The target is a DUF4902 domain-containing protein from Brevundimonas.

Target sequence: MSTSAASLARLIAGELSVLTDDSVKLAVLNGLVDPRPITLDWEYGTPGQQFEGWVVFDHEAQSDTLIVYCEHGFGPLSPWGLVFATPRQGSRSMGMDSGWFRSFMEAFWDSHAATLLAESGQAESR

Starting nanobody (VHH), numbered sequentially along the chain: EVQLVESGGGLVQPGRSLTLSCAASGFLIEVKPMGWYRQAPGKQRELVAAILDEVTGYIDSVRGRFTISRDNAKNSIYLQMNSLRPEDTALYYCARAGASLFGEDSEDYWGQGTQVTVSS

Here is the predicted structure of the unmutated complex.
Amino acid sequence: MSTSAASLARLIAGELSVLTDDSVKLAVLNGLVDPRPITLDWEYGTPGQQFEGWVVFDHEAQSDTLIVYCEHGFGPLSPWGLVFATPRQGSRSMGMDSGWFRSFMEAFWDSHAATLLAESGQAESR
Amino acid sequence: EVQLVESGGGLVQPGRSLTLSCAASGFLIEVKPMGWYRQAPGKQRELVAAILDEVTGYIDSVRGRFTISRDNAKNSIYLQMNSLRPEDTALYYCARAGASLFGEDSEDYWGQGTQVTVSS
């Protein structure tokens, strides 16, 4: 199965299409980027093993957070990764410093970006 | 080279309509998250409306009045603005989504904008 920028855009758009809250849709859309390659370190395989994935959501400046897509490692049933934008000790591990999810929106809801959205809405209503 | 050219702004009375256009070159908009942003005097740029594929989203203050659309054949996005209010007065920009998160550091994300002025 081949992953492309267009196919990732369609997967994410499909998840957004069932949302009714425009503030959530806008928060997601504002963080989306043109998918760009990222190398992820796989600590559970051979030494130095790496997989290539795609950055699709970039919240680095606000929360040091990326959402990435990678079908390898934990497999194609959990391909959406919530990872730190800043490498730890020169490495971007798929291990303890990341979470892997079945959908883009599950990763988003677990992210600090979703927390900031909720806090911003509360601040505006006050 | 990547270019975004906004047009269609002007001075209008409250309650009137304008259509903004944004022509993109150097990349294809079809599968890109794109947005309209605005910057009022003394304020930061804010995302007003965004589109990815067929999905659209709007801030509360413009929902029902503004419509974002895309024409892939012309590699352009549009913002139809109806029932304009004085608070809609701003310099309007189109951009790939995420542009406001990078601020002014990312000059390639922003065109010159098109001014909309709604006089009360």
């Amino acid at each position: 199965m081949s992953t492309s920028a267009a196919s990732l855009a369609r997967l994410i758009a499909g998840e957004l299409s069932v949302l009714t809250d425009d503030s959530v849709k806008l928060a997601v859309l504002n963080g989306l980027v043109d998918p760009r390659p990222i190398t992820l370190d796989w600590e559970y395989g051979t030494p130095g093993q790496q997989f290539e994935g795609w950055v699709v959501f970039d919240h680095e400046a606000q929360s040091d957070t990326l959402i990435v897509y990678c079908e390898h490692g934990f497999g194609p049933l959990s391909p959406w990764g919530l990872v730190f934008a800043t490498p730890r000790q020169g490495s971007r591990s798929m291990g303890m410093d990341s979470g892997w999810f079945r959908s883009f929106m599950e990763a988003f809801w677990d992210s600090h970006a979703a927390t900031l959205l909720a806090e911003s809405g509360q601040a505006e209503s006050r | 080279e990547v270019q975004l050219v906004e047009s269609g702004g002007g001075l209008v009375q409250p309650g009137r309509s304008l259509t903004l256009s944004c022509a993109a070159s150097g990349f294809l908009i079809e599968v890109k998250p794109m947005g309209w942003y605005r910057q009022a005097p003394g304020k930061q740029r804010e995302l007003v409306a965004a589109i990815l594929d067929e999905v659209t989203g709007y801030i509360d203050s413009v929902r029902g009045r503004f419509t974002i659309s895309r024409d892939n054949a012309k590699n352009s996005i549009y913002l139809q603005m109806n029932s304009l209010r004085p608070e809609d007065t701003a310099l309007y920009y189109c951009a790939r989504a995420g542009a406001s998160l990078f601020g002014e550091d990312s000059e390639d994300y922003w065109g010159q904008g098109t001014q909309v002025t709604v006089s009360s």

Every structure and outcome here is computed, and none has been measured.

## Step 1: G98T

The predicted binding verdict for G98T is steady. The CDR3 glycine shares a backbone hydrogen bond with target N30, whereas threonine only grazes target V33. Binder R96 also loses its salt bridge to target D34, though new packing against target I12 and V33 may compensate. The starting design remains the reference, the best design so far.

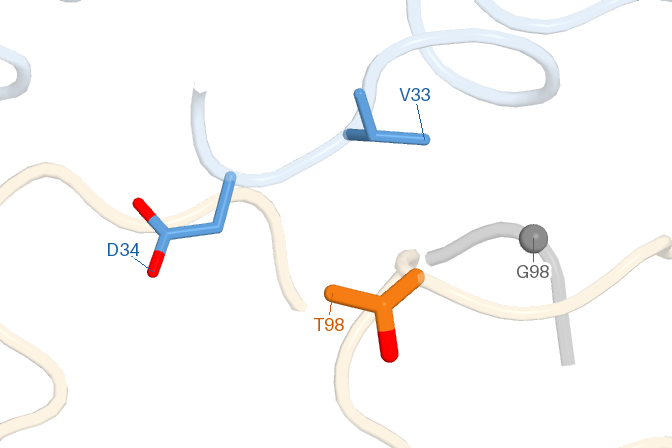
G98T near target V33 and D34, with the old binder laid onto the new pose, the old side chain gray, the new orange and target residues blue. Dashes in these pictures mark polar contacts in a single prediction; the text follows the consensus of the predictions, so the two can differ.

## Step 2: P33A

Looking at P33A, the computed verdict is favorable. Proline and alanine at this CDR1 position both rest against target L32, so the contacts do not explain the gain. P33A is carried forward in the new reference.

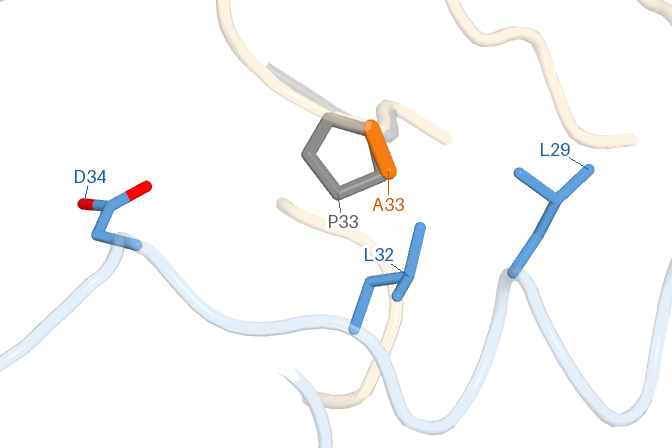
P33A beside target L29, L32 and D34.

## Step 3: I59L, A97D and G98A

My read on I59L, A97D and G98A together is a probable loss in predicted affinity. CDR2 position 59 brushes target L26 either way. In CDR3, the new aspartate lies near target D34, where like charges may repel, and A98 lacks glycine's hydrogen bonds to target N30. Either could contribute, and all three substitutions are dropped.

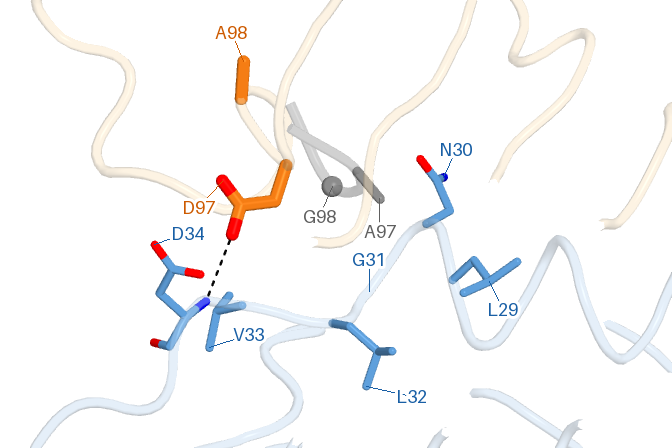
A97D and G98A with target residues L29 through D34.

## Step 4: A33Y

The A33Y variant looks like a far worse binder than the reference in the prediction. Alanine sits against target L32, but tyrosine yields no reliable bound arrangement. A large ring probably does not fit here, consistent with alanine also outperforming proline. Binder A33 stays.

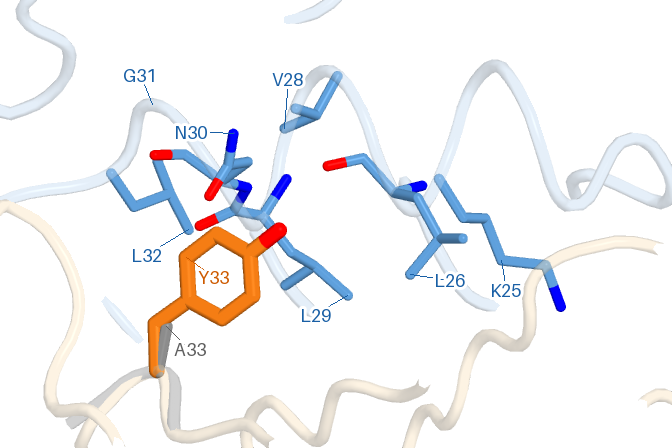
A33Y laid onto the earlier design's pose, near target L29, N30 and L32.

## Step 5: A97L

The A97L variant is predicted to engage the target less strongly than the reference. Alanine lightly touches target L29, N30 and L32. Leucine presses against L29, but binder K32 loses its salt bridge to target D34, binder A33 leaves target L32, and a backbone bond from binder G98 to target N30 breaks. The extra bulk may displace its neighbors, and alanine is retained.

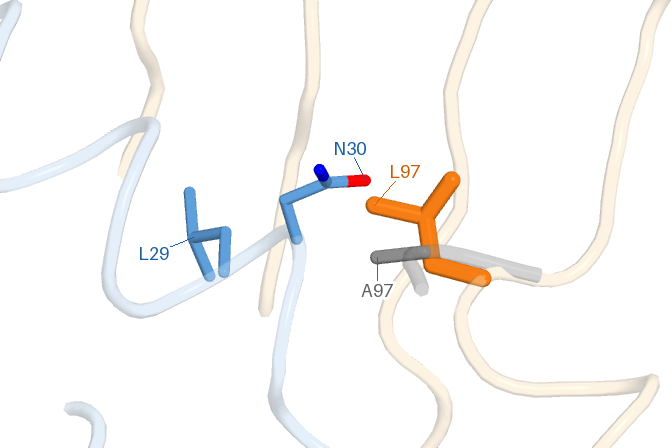
A97L beside target L29 and N30.

## Step 6: F102N

For F102N, the modelled binding verdict is steady. The CDR3 phenylalanine lies against target V33 and D58, while asparagine only skims target D58 and Q62. That ring's packing apparently adds little, a reminder that a visible contact need not be an important one. The reference is unchanged.

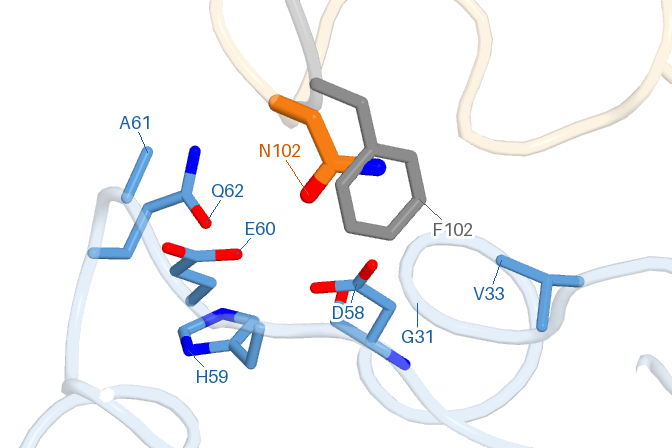
F102N near target V33, D58 and Q62.

## Step 7: V55I, Y58K and F102Y

Looking at V55I, Y58K and F102Y, the predicted verdict is strongly unfavorable. In the reference, CDR2 residue V55 nestles against target A13, L16 and S17, binder Y58 bonds through its backbone to target D22, and binder F102 meets target V33 and D58. The variant cannot be placed with confidence, and no single substitution can be blamed. None is kept.

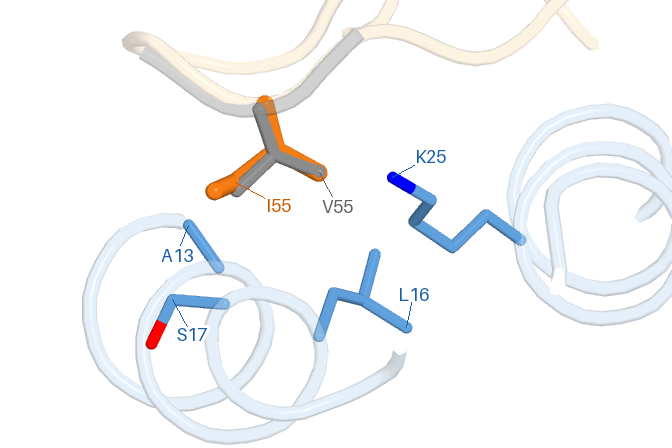
V55I among target A13, L16, S17 and K25.

## Step 8: G57A

My read on G57A is a probable gain in computed affinity. The CDR2 glycine hardly reaches target D22 and L26, whereas alanine packs against D22, K25 and L26 on the target's helical surface. Its methyl group plausibly fills a small gap, outweighing the loss of binder T56's backbone hydrogen bond to target K25. G57A joins the reference.

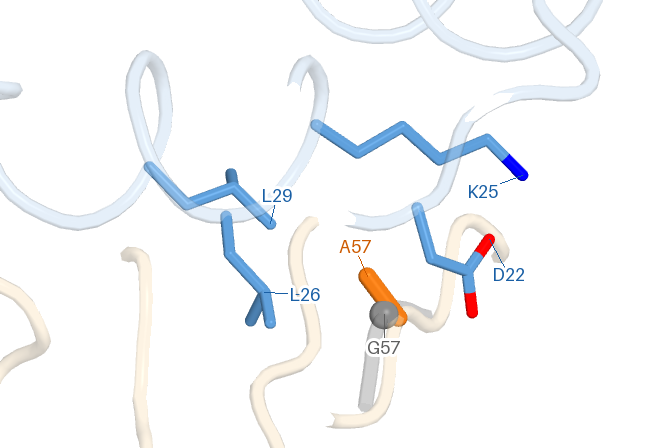
G57A beside target D22, K25, L26 and L29.

## Step 9: V55W

As modelled, V55W looks like a much worse binder than the reference. Valine fits against target A13, L16 and S17, while tryptophan gives no trustworthy complex to inspect. This helical patch may suit a compact hydrophobic group and lack room for a double ring. Valine stays.

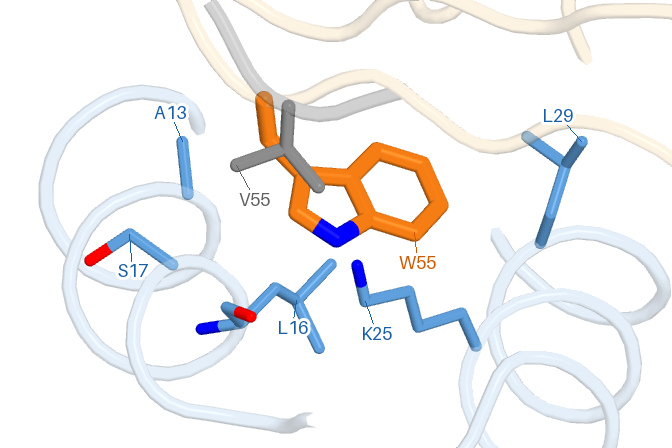
V55W near target A13, L16 and S17.

## Step 10: A50F

The A50F variant is expected to engage the target less strongly than the reference. Both side chains at this CDR2 position contact target L29. Some contacts appear elsewhere, but binder G98 loses a hydrogen bond to target N30, and binder L101 loses its packing on N30 and its backbone bond to target Q62. Accommodating the ring may shift CDR3, and the substitution is dropped.

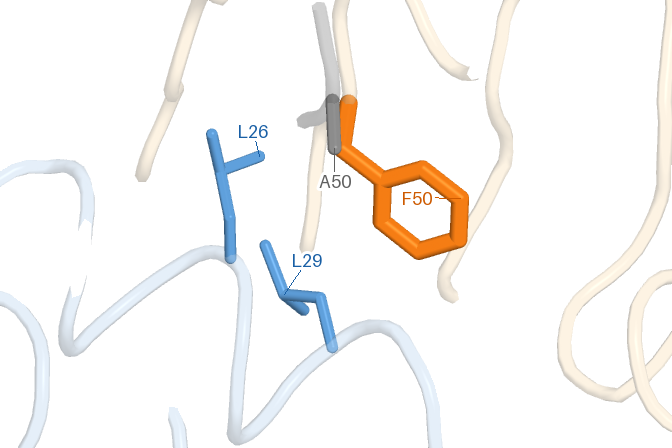
A50F beside target L26 and L29.

## Step 11: K32N, A50F and S100Y

With K32N, A50F and S100Y, the predicted verdict is sharply worsened binding. No dependable pose emerges. Asparagine removes the charge that binder K32 pairs with target D34, while rings replace small residues beside target L29 and N30. A50F was already unfavorable alone, but the other two effects cannot be separated. The reference stands.

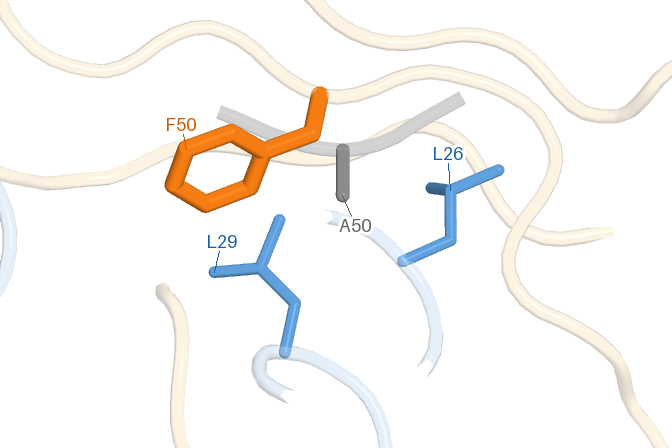
A50F, one of this step's substitutions, with target L26 and L29.

## Step 12: V31G, T56I and F102L

Looking at V31G, T56I and F102L, the computed verdict is unfavorable. In CDR1, valine's packing on target A6 gives way to faint contact with target A9. Binder position 56 stays peripheral, and binder L102 only grazes target D58. The salt bridge to target D34 also passes from binder K32 to R96, and binder G98 loses a hydrogen bond to target N30. Thinner packing may contribute, though no substitution is isolated. All are discarded.

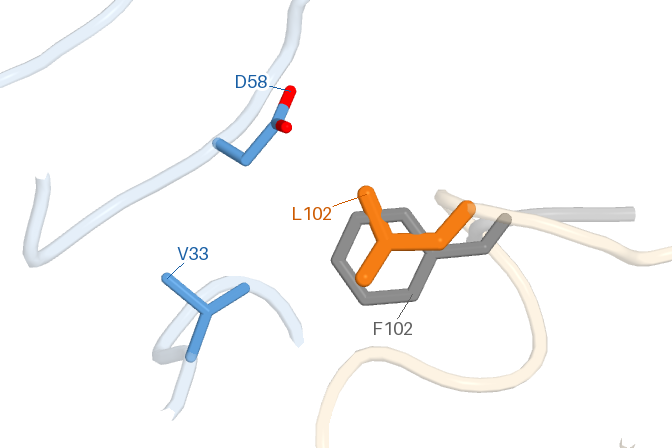
F102L near target V33 and D58.

## Step 13: L28S, V31F and S100L

My read on L28S, V31F and S100L is a probable gain in predicted affinity. Phenylalanine covers target A6 and A9, where valine reached only A6. Binder position 28 has no lasting target contact before or after, and S100L gives up a light touch on target N30. A ring lying over small helical alanines is a plausible explanation, but the credit belongs to the set, which enters the reference.

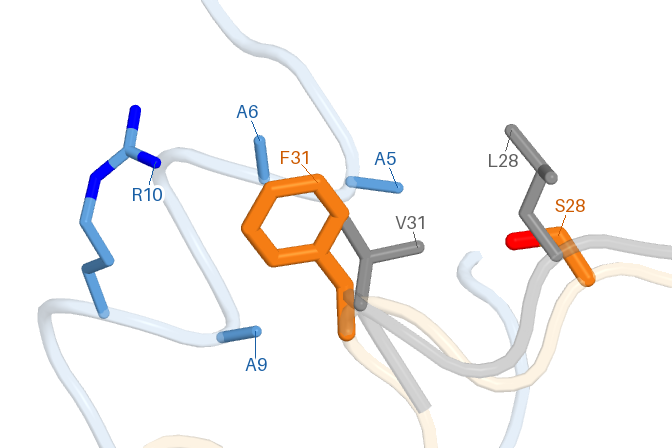
V31F and L28S with target A5, A6, A9 and R10.

## Step 14: F31Q

In the prediction, F31Q looks like a worse binder than the reference. Glutamine keeps the contact with target A6 but loses target A9. This single substitution supports the idea that the alanine patch prefers a broad nonpolar partner to a flexible polar one. Binder F31 stays.

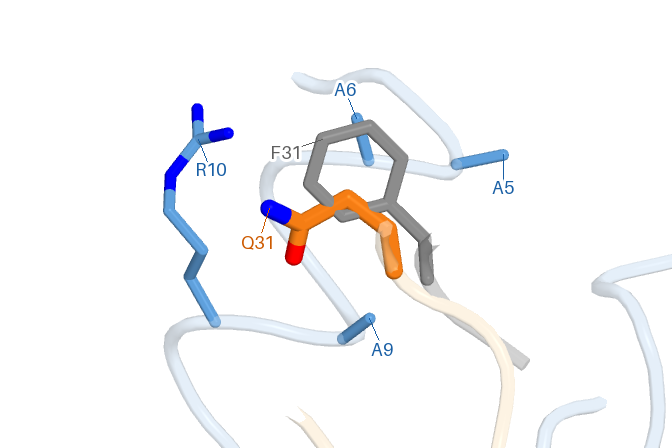
F31Q beside target A5, A6, A9 and R10.

## Step 15: A97L

On the updated background, the A97L variant is predicted to engage the target less strongly than the reference. Alanine already packs against target L29, as leucine does. Framework Y37 gains a hydrogen bond to target N30, but binder K32 loses its salt bridge to target D34, and binder L101 stops packing on target N30 and Q62. As in step 5, bulk seems to unsettle surrounding contacts, and alanine is kept.

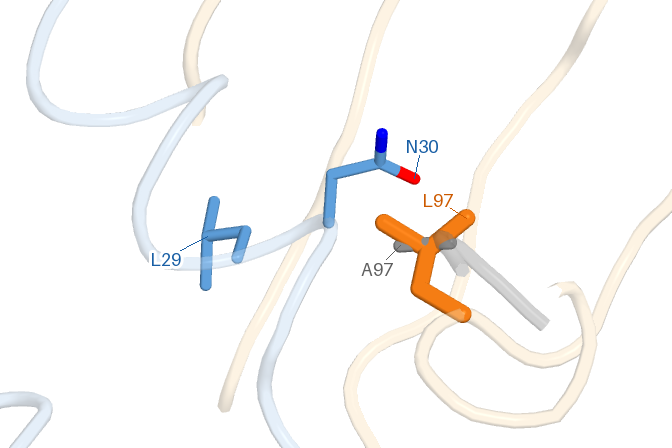
A97L with target L29 and N30.

## Step 16: K32S, A57S and L101P

For K32S, A57S and L101P, the modelled verdict is greatly worsened binding. Binder S32 offers target D34 a hydrogen bond in place of a salt bridge. Binder S57 hydrogen-bonds to target D22 and still meets target K25 and L26. Proline loses leucine's hold on target N30 and Q62, neighboring F102 loses its packing, and binder Y58 loses its backbone bond to target D22. Lost charge pairing and a distorted CDR3 may outweigh the new bonds, but the effects are entangled. None is carried forward.

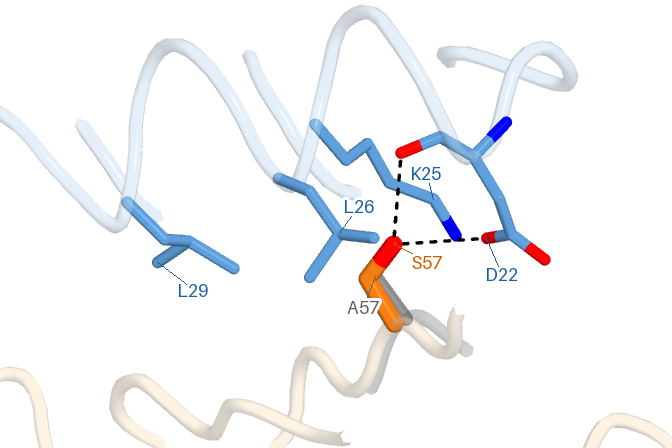
A57S beside target D22, K25, L26 and L29.

## The resulting design

The best design is the reference from step 13, which carries L28S, V31F, P33A, G57A and S100L. It is predicted to bind far better than the start, with a confidently modelled interface.

Final sequence: EVQLVESGGGLVQPGRSLTLSCAASGFSIEFKAMGWYRQAPGKQRELVAAILDEVTAYIDSVRGRFTISRDNAKNSIYLQMNSLRPEDTALYYCARAGALLFGEDSEDYWGQGTQVTVSS

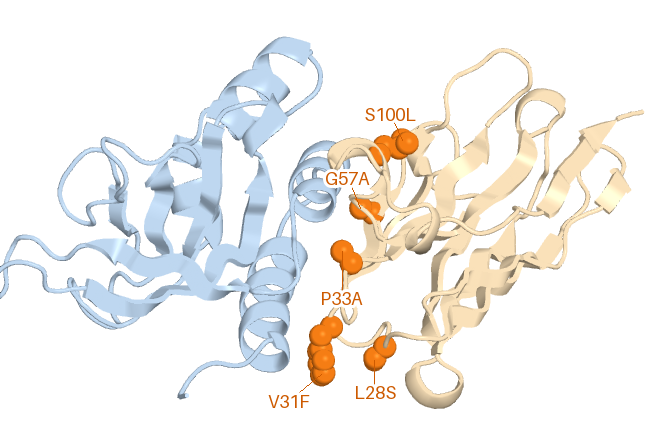
The whole final complex, with the target pale blue, the binder pale orange and side chains that differ from the start as orange spheres.

The predictions favor nonpolar side chains sized to the target's helices: aromatic F31 over target A6 and A9, compact V55 against target A13, L16 and S17, and alanines at binder positions 33, 50, 57 and 97 along the target stretch from D22 to L29. Binder L47 and L52 add packing, though neither is varied here.

Around this core, the favored design pairs binder K32 and R63 with the target's acidic D34 and D22, respectively, and rests binder L101 on target N30 and Q62. These contacts are not tested individually. Binder position 102 appears more forgiving, since it accepts asparagine.

The predictions argue against bulky residues at binder positions 33, 50, 55 and 97, and against trading the ring at 31 for glutamine. More tentatively, because the evidence comes from combined substitutions, they disfavor removing the positive charge at 32, placing an acid near target D34, or putting proline at binder position 101.